# Nanobody mutations against a YbjN domain protein

A tryptophan, set in a strand between a threonine and a glycine, is the most distinctive residue of this site on the YbjN domain-containing protein from Sphingomonas parva. The surrounding strands and loops carry several acidic side chains.

Target sequence: MIFATALFAWLTLAGTPDAREEAIRSTQGDVEGYAYDTNVGLRRNGVTWGIVDAVGAGRCRTKFLLEEDHAVTVDWSAVTGVRGVKYEVELLARKPADTVAFELDLEDQARNFGEVFAYLVDACRG

Starting nanobody (VHH): QVQLVESGGGPVEAGGSLRLSCAASGRTLSIVPMAWFRQAPGKEREFLSVLSRFSGTASIADSVKGRFTMSRDPAKITVYLQMNGLKPEDTAVYYCAAATKKVARLSDLGESDYDWGQGTQVTVSS

Co-folded model of the target and the binder:
Amino acid sequence: MIFATALFAWLTLAGTPDAREEAIRSTQGDVEGYAYDTNVGLRRNGVTWGIVDAVGAGRCRTKFLLEEDHAVTVDWSAVTGVRGVKYEVELLARKPADTVAFELDLEDQARNFGEVFAYLVDACRG
Amino acid sequence: QVQLVESGGGPVEAGGSLRLSCAASGRTLSIVPMAWFRQAPGKEREFLSVLSRFSGTASIADSVKGRFTMSRDPAKITVYLQMNGLKPEDTAVYYCAAATKKVARLSDLGESDYDWGQGTQVTVSS
Repeated sequence: MIFATALFAWLTLAGTPDAREEAIRSTQGDVEGYAYDTNVGLRRNGVTWGIVDAVGAGRCRTKFLLEEDHAVTVDWSAVTGVRGVKYEVELLARKPADTVAFELDLEDQARNFGEVFAYLVDACRG
Repeated sequence: QVQLVESGGGPVEAGGSLRLSCAASGRTLSIVPMAWFRQAPGKEREFLSVLSRFSGTASIADSVKGRFTMSRDPAKITVYLQMNGLKPEDTAVYYCAAATKKVARLSDLGESDYDWGQGTQVTVSS
């Protein structure tokens, strides 16, 4: 009993679930900050709007607020791949119509977004 | 803060044309909407036009509609104001402005929501 209680408390503090949830929360915060601070557009269905803000919409969900009152919510657990090409980062989806792309001004901005997105997608898969 | 530098102003005869340019110096983040204003002697600043980088939405003041056109270099954050059919009433200091916050509707940006350039003088002789 004592060892089982101590082991359970230690596993909780060593935090495979708690540490992962904090990583998700922290990385969603990074996405929100980058989206706000960077000149970035979001393309869906062939149309691009500038991102005005990004806010959390629950665990592994980010709502991107766009110009002219448009919005797109990304479910990071449903993203099947992250692909960077020059000035863009694509979030691939099982249905092609759900694929979105982020358009940046600089290639290193696109690389940085891609790395953060890939980390968040991996963290959200569990 | 971004530094904005207007150029292309000067004297011009009525009926003439000028193209103003606005270039940013230094690095800036998240300055998406760019606008032109003007201020005639003894008057308040007058909004002329605003342009989003991604959606291409432009709002243009009725007083210059059909004569002035705002545009942006797709490869840079440089904006232009093409002014045709100039009249003595167009004599003013012309200011380039960069939004300091993102908004869903460009019409919600007020004067305190911009960083301002130094201005360039346009003088239209009759």

Every structure and outcome here is a computed prediction, and none comes from an experiment. Numbering runs sequentially along each chain rather than following an antibody scheme. Each mutant is built on the incumbent, the best design so far, and compared with it. Residues belong to the binder unless assigned to the target.

## V32L/R53Q/F54V/S55L

This mutant enlarges V32 in CDR1 and, in CDR2, removes a charge, a ring and a hydroxyl. The starting design has no reliable placement on the target, so the old residues' contacts are unknown. There is reason to expect that these mutations make binding weaker. The mutant cannot be placed either, which leaves the cause open.

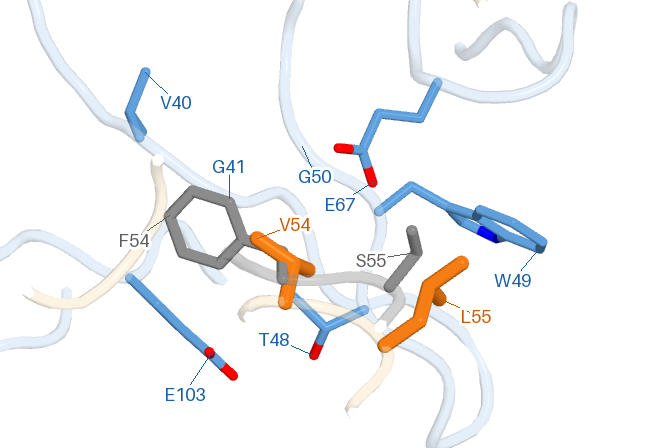
F54V and S55L near target T48, W49 and G50, with old side chains gray, new ones orange and target residues blue. In every panel, a dashed line is a polar contact in that particular model; the description keeps to bonds found in a majority of the models.

## S30N/R53Q/F54Y/S55G

Amides replace S30 in CDR1 and R53 in CDR2, while F54 gains a hydroxyl and S55 loses its side chain. Introduce these and what you get is no real shift in predicted binding. The docking remains uncertain, and the starting design stays.

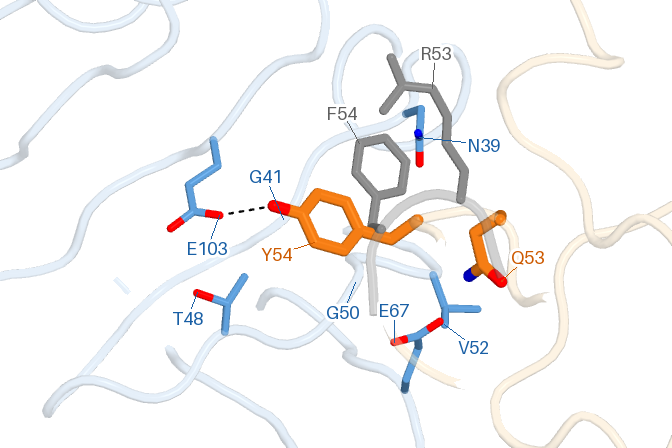
F54Y and R53Q near target N39, G41 and T48, with the old binder laid onto the new pose.

## V32T/K102F/A104E

V32 becomes polar, and CDR3 exchanges a lysine for a ring and an alanine for an acid. With these mutations, the binder may well bind less avidly, according to the prediction. A more negative CDR3 could suit an acidic surface poorly, but no dependable contacts support that inference.

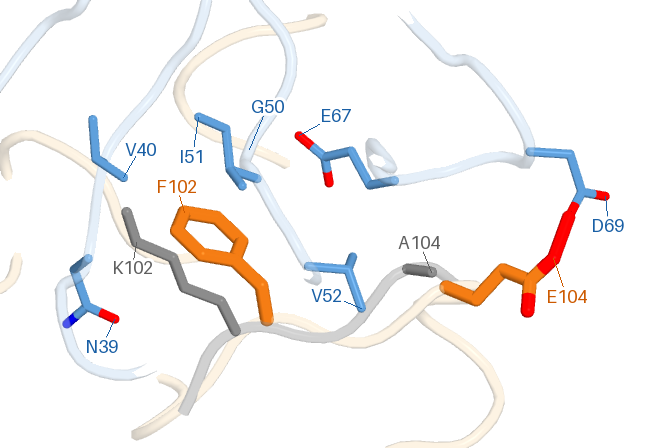
K102F and A104E near target V52, E67 and D69, with the old binder laid onto the new pose.

## R53N/K102W/A104Y

The positive charges of R53 and K102 go, and CDR3 takes on bulky aromatics. There is reason to expect that this makes binding weaker. Without a settled pose, lost charge and added bulk are both plausible causes.

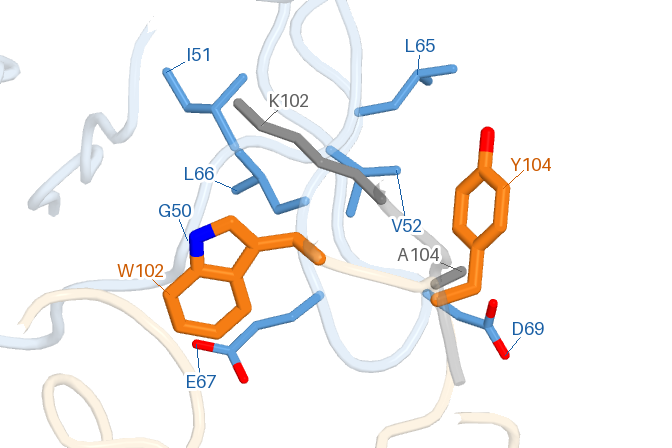
K102W and A104Y near target I51, V52 and E67.

## S30R/A104N

CDR1 gains a positive charge in place of S30, and an amide replaces the methyl of A104 in CDR3. Introduce the pair and predicted binding stays about where it was. No trustworthy interface emerges, and neither mutation is kept.

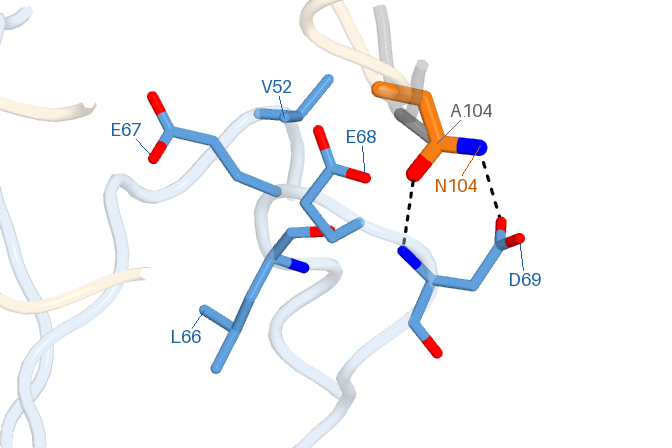
A104N near target V52, E68 and D69.

## S52Q/K102G/L106I

S52 in CDR2 lengthens to glutamine, while in CDR3 K102 loses its side chain and L106 changes its branching. The prediction is that this binder may well hold the target less avidly. Its position is unresolved, so contacts offer no explanation, though every mutant so far that replaces K102 has fared worse.

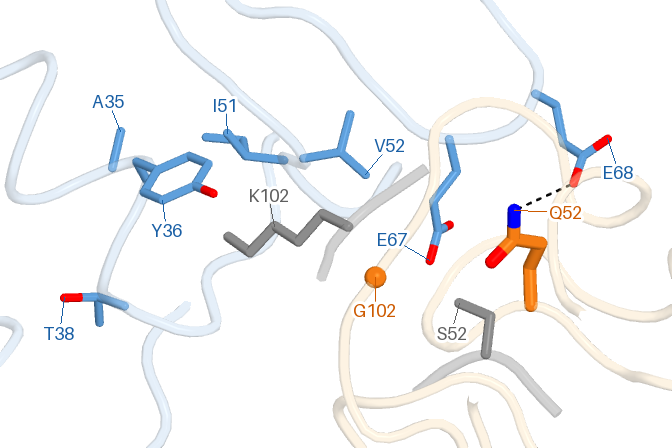
K102G and S52Q near target A35, Y36, T38 and E67.

## V32L/S55H/T57K

V32 grows to leucine, and the small hydroxyl residues S55 and T57 in CDR2 become histidine and lysine. There is reason to expect that this makes binding neither stronger nor weaker. The pose is still undetermined, and the starting design remains the incumbent.

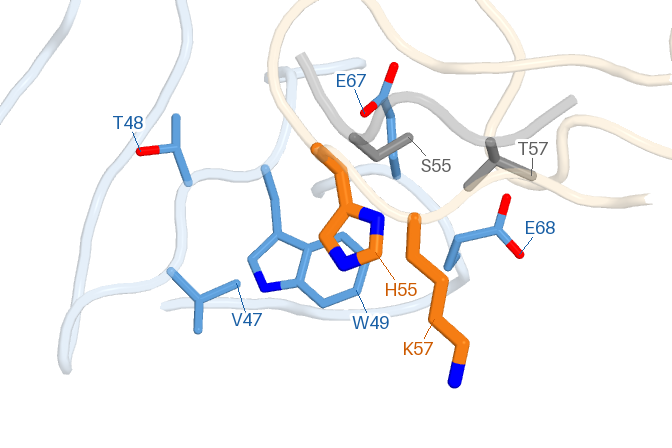
S55H and T57K near target T48, W49 and E68.

## P33A/T57S/A104G

Each CDR has a residue trimmed: P33 loses its ring, and T57 and A104 each lose a methyl. None has a known partner beforehand. Introduce these mutations and what you get is a large improvement in predicted binding, making this the new incumbent.

The binder now has a well-defined pose, in which the backbone of G104 hydrogen-bonds to the backbone of target E68. A33 and S57 make no lasting contact. The backbone pairing may help seat CDR3, and removing the proline may let CDR1 rearrange, but no single mutation can take the credit.

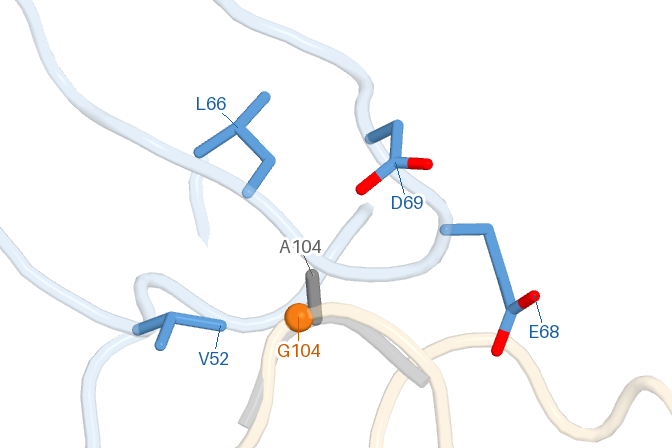
A104G near target L66, E68 and D69.

## F54N/R105N

Asparagine replaces both F54, which rests against target N39, V40, G41 and G50, and R105 in CDR3, which forms a salt bridge with target D69. As modelled, the binder may well bind less avidly.

N54 stays against the target glycines and hydrogen-bonds to target N39, but N105 has no stable partner. Binder L106 also loses its backbone hydrogen bond to target E68, and the CDR1 contacts shift. Glycines leave flat backbone exposed, which a ring probably covers better than a small amide, although the CDR3 losses could matter as much.

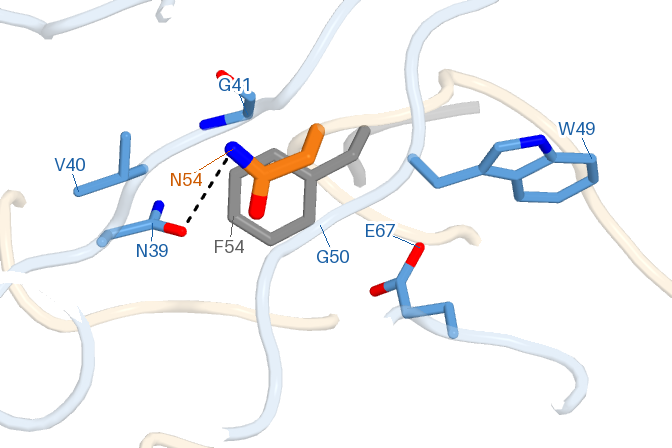
F54N near target N39, V40, G41 and G50.

## S30Q/R53N/F54N

Amides replace S30, which has a backbone hydrogen bond to target N39, R53, which forms a salt bridge with target D105, and F54 on the glycine patch. There is reason to expect that this makes binding much weaker.

Q30 only grazes target D37, and N53 only grazes target N39. N54 behaves as in the previous mutant, while S55 leaves target W49 and L29 leaves target D105. Giving up the salt bridge and the ring together plausibly loosens CDR2, though S30Q may contribute.

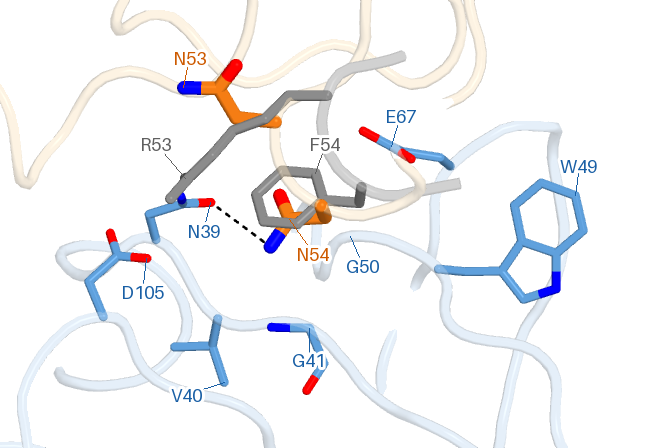
F54N and R53N near target N39, G41 and D105.

## R53A/F54A/R105Y/L106H

Alanines replace R53 and F54, which engage target D105 and the glycine patch. In CDR3, tyrosine and histidine replace R105 and L106, the partners of target D69 and E68. Introduce all four and what you get is a steep decline in predicted binding. The binder no longer docks convincingly, probably because two contacting loops are disturbed at once.

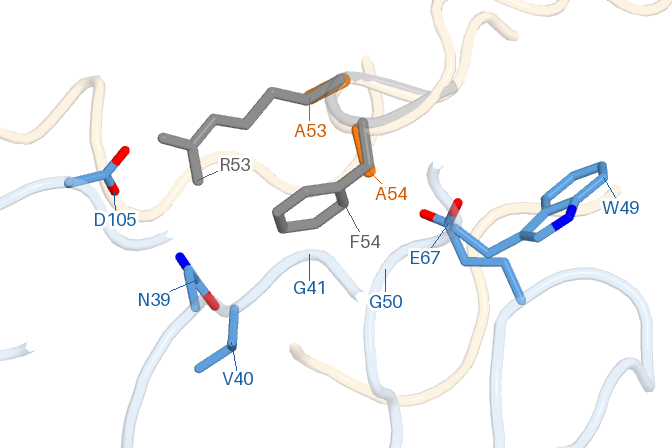
F54A and R53A near target N39, G41 and D105, with the mutant laid onto the earlier design's pose.

## L29R/V32I/S52G/S55G

In CDR1, L29 lies against target D105 and has a backbone hydrogen bond to target N39, while V32 brushes target N39 and E67. In CDR2, S52 hydrogen-bonds to target E67 and S55 leans on target W49. With the first pair enlarged and the second reduced to glycine, the binder may well bind less avidly, by this prediction.

R29 keeps the backbone bond but lies against target L106, with no salt bridge. I32 remains peripheral, G52 has no persistent contact, and G55 merely skims target T48. F54 extends to target T48 and E103. Losing the contact with target W49 is one possible cost, but the mutations cannot be separated.

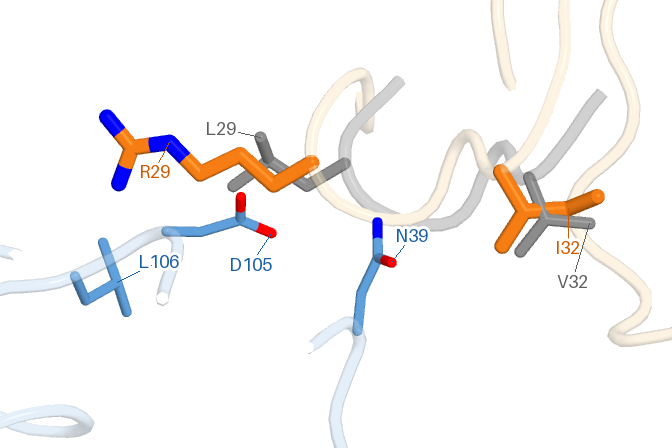
L29R and V32I near target N39, D105 and L106.

## L29Y/R53S

Both old residues meet target D105, L29 by packing and R53 through its charge. There is reason to expect that tyrosine and serine in their places make binding weaker.

Y29 preserves the leucine's contacts, whereas S53 makes none that persist, and R105 loses its packing against target D69. The missing salt bridge at position 53 is the likeliest cause, since serine has neither the reach nor the charge for it.

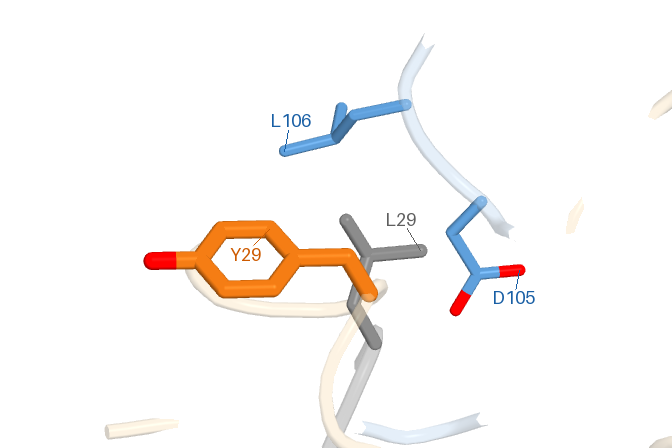
L29Y near target D105 and L106.

## I31L/G104S/R105Y

I31, in only light contact with target N39, becomes leucine. G104, paired with the backbone of target E68, becomes serine, and R105, bridged to target D69, becomes tyrosine. Introduce these and what you get is essentially unchanged predicted binding, so the incumbent stays.

L31 makes a backbone hydrogen bond to target N39. S104 keeps the backbone pairing and adds a hydrogen bond to the backbone of target D69, while Y105 lies across target E68 and D69. These gains may offset the loss of the salt bridge and of the bond from binder L106 to target E68.

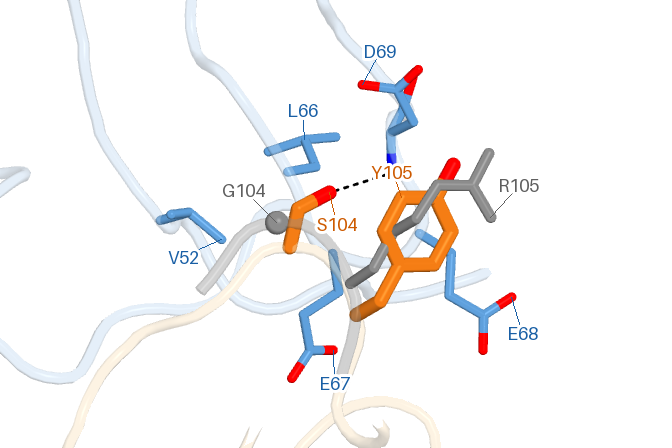
G104S and R105Y near target E67, E68 and D69.

## K102Y/V103G/G104S

These mutations run consecutively along CDR3. K102 hydrogen-bonds to the backbone of target A35, Y36, T38 and I51, with its side chain against target N39 and V52. V103 just reaches target V52, and G104 pairs with target E68. With all three replaced, the prediction is that the binder may well bind far less avidly.

No credible pose survives. Because S104 is tolerated in the previous mutant, suspicion falls on the other two mutations. A lysine ammonium group can satisfy a cluster of backbone carbonyls as tyrosine cannot, though glycine at 103 may also slacken the loop.

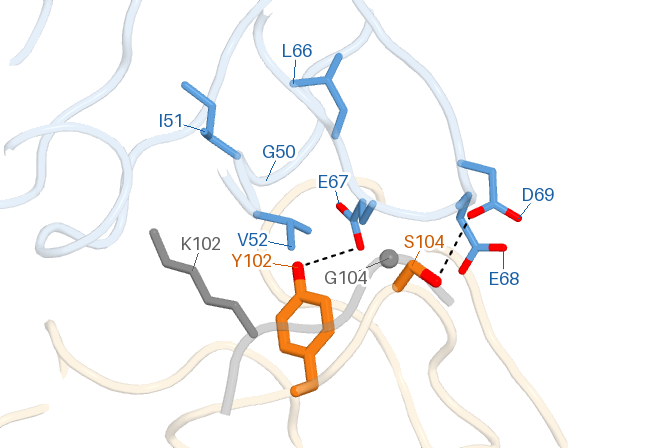
K102Y and G104S near target I51, V52 and E68.

## R53K/F54Y

Two conservative mutations alter R53, the salt-bridge partner of target D105, and F54, which covers target N39, V40, G41 and G50. There is reason to expect that they make binding stronger, and both pass into the incumbent.

K53 retains the salt bridge. Y54 hydrogen-bonds to the backbone of target V40 and spreads over target V40, G41, T48, W49 and G50. Keeping a charge and a ring while reaching further along the tryptophan's strand may explain the gain, although neither mutation is tested alone.

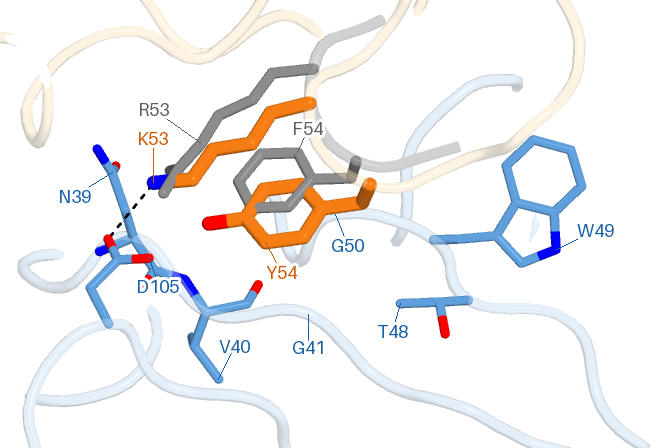
F54Y and R53K near target V40, W49 and D105.

## S52G/Y54F/G56D/S57Q

Within CDR2, S52 gives up the hydroxyl that bonds to target E67, and Y54, bonded to target V40, returns to phenylalanine. G56 and S57, neither in regular contact, become aspartate and glutamine. Introduce these and what you get is an improvement in predicted binding, and a new incumbent.

D56 sits against target T48 and hydrogen-bonds to its backbone, including a main-chain pairing. Q57 rests on target W49, and S55 gains a hydrogen bond to the backbone of target G50. F54 now spans target N39 to G41 and E103 to D105. V32 settles against target N39, and framework K76 forms a salt bridge with target E103.

G52 has no stable partner, and L29 and G104 lose their backbone bonds to the target. A closer fit of CDR2 along the target strand seems to outweigh those losses, with credit going to the set as a whole.

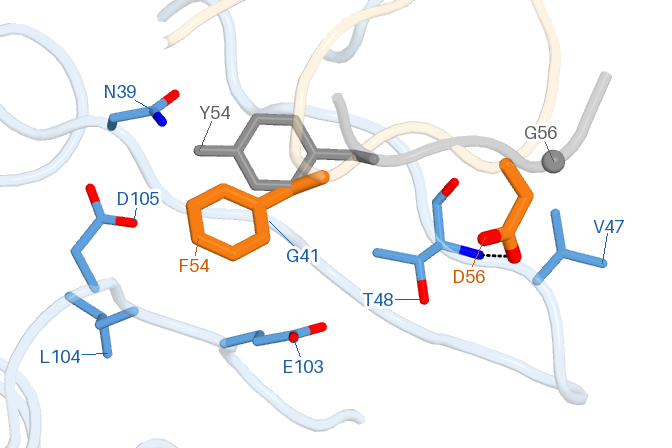
Y54F and G56D near target N39, T48, E103 and D105.

## L29H/D56N/Q57K

L29, now only brushing target D105, becomes histidine. D56, bonded to target T48, loses its charge, and Q57, against target W49, becomes lysine. With these mutations, the binder may well bind far less avidly in the prediction, and none is kept.

The pose becomes unreliable, leaving no new contacts to inspect. Disruption of CDR2 along the strand is a reasonable guess, since asparagine is a weaker hydrogen-bond acceptor than aspartate, but either of the other mutations could be responsible.

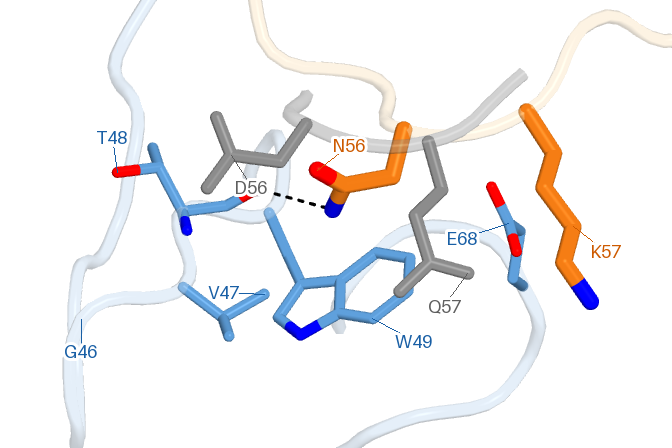
D56N and Q57K near target V47, T48 and W49.

## What the target wants from a binder

The best design overall carries P33A/S52G/R53K/G56D/T57Q/A104G. It has a confidently modelled interface and is predicted to bind far better than the start.

Final sequence: QVQLVESGGGPVEAGGSLRLSCAASGRTLSIVAMAWFRQAPGKEREFLSVLGKFSDQASIADSVKGRFTMSRDPAKITVYLQMNGLKPEDTAVYYCAAATKKVGRLSDLGESDYDWGQGTQVTVSS

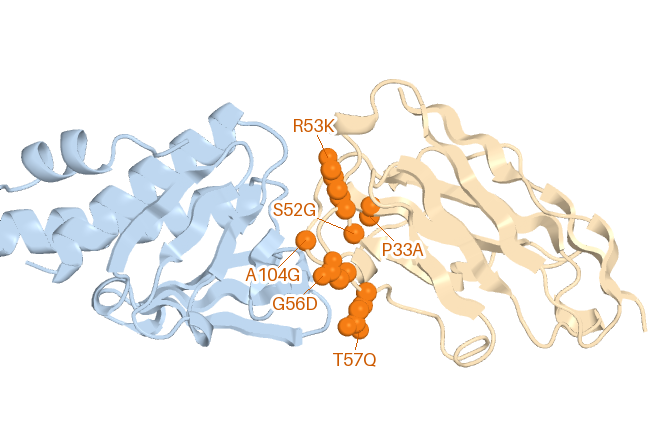
The whole final complex, with the target pale blue, the binder pale orange and side chains that differ from the start as orange spheres.

The predictions favor an interface carried by CDR2 and CDR3, with much of its hydrogen bonding directed at the target's backbone. In CDR2, they favor a long, positive side chain at 53 for target D105, and phenylalanine or tyrosine at 54 over target V40 and G41. The polar run of S55, D56 and Q57 suits the target strand from T48 to G50, and framework K76 supports it by pairing with target E103.

In CDR3, they favor lysine at 102, reaching the backbone of target A35, Y36, T38 and I51. Arginine at 105 pairs with target D69, and binder L106 meets target E67 through packing and a backbone hydrogen bond. Serine at 104 and tyrosine at 105 are tolerated together alongside I31L. A33 and G104 are worth retaining because they arrive with the first defined pose, though their separate roles are unknown.

The predictions disfavor mutants that replace K102, remove the ring at 54, put a short neutral residue at 53 or disturb D56 and Q57 together. Despite the acidic surface, no mutant that adds a positive residue at a new position improves on its incumbent. All of these preferences are inferred from mutations made in combination.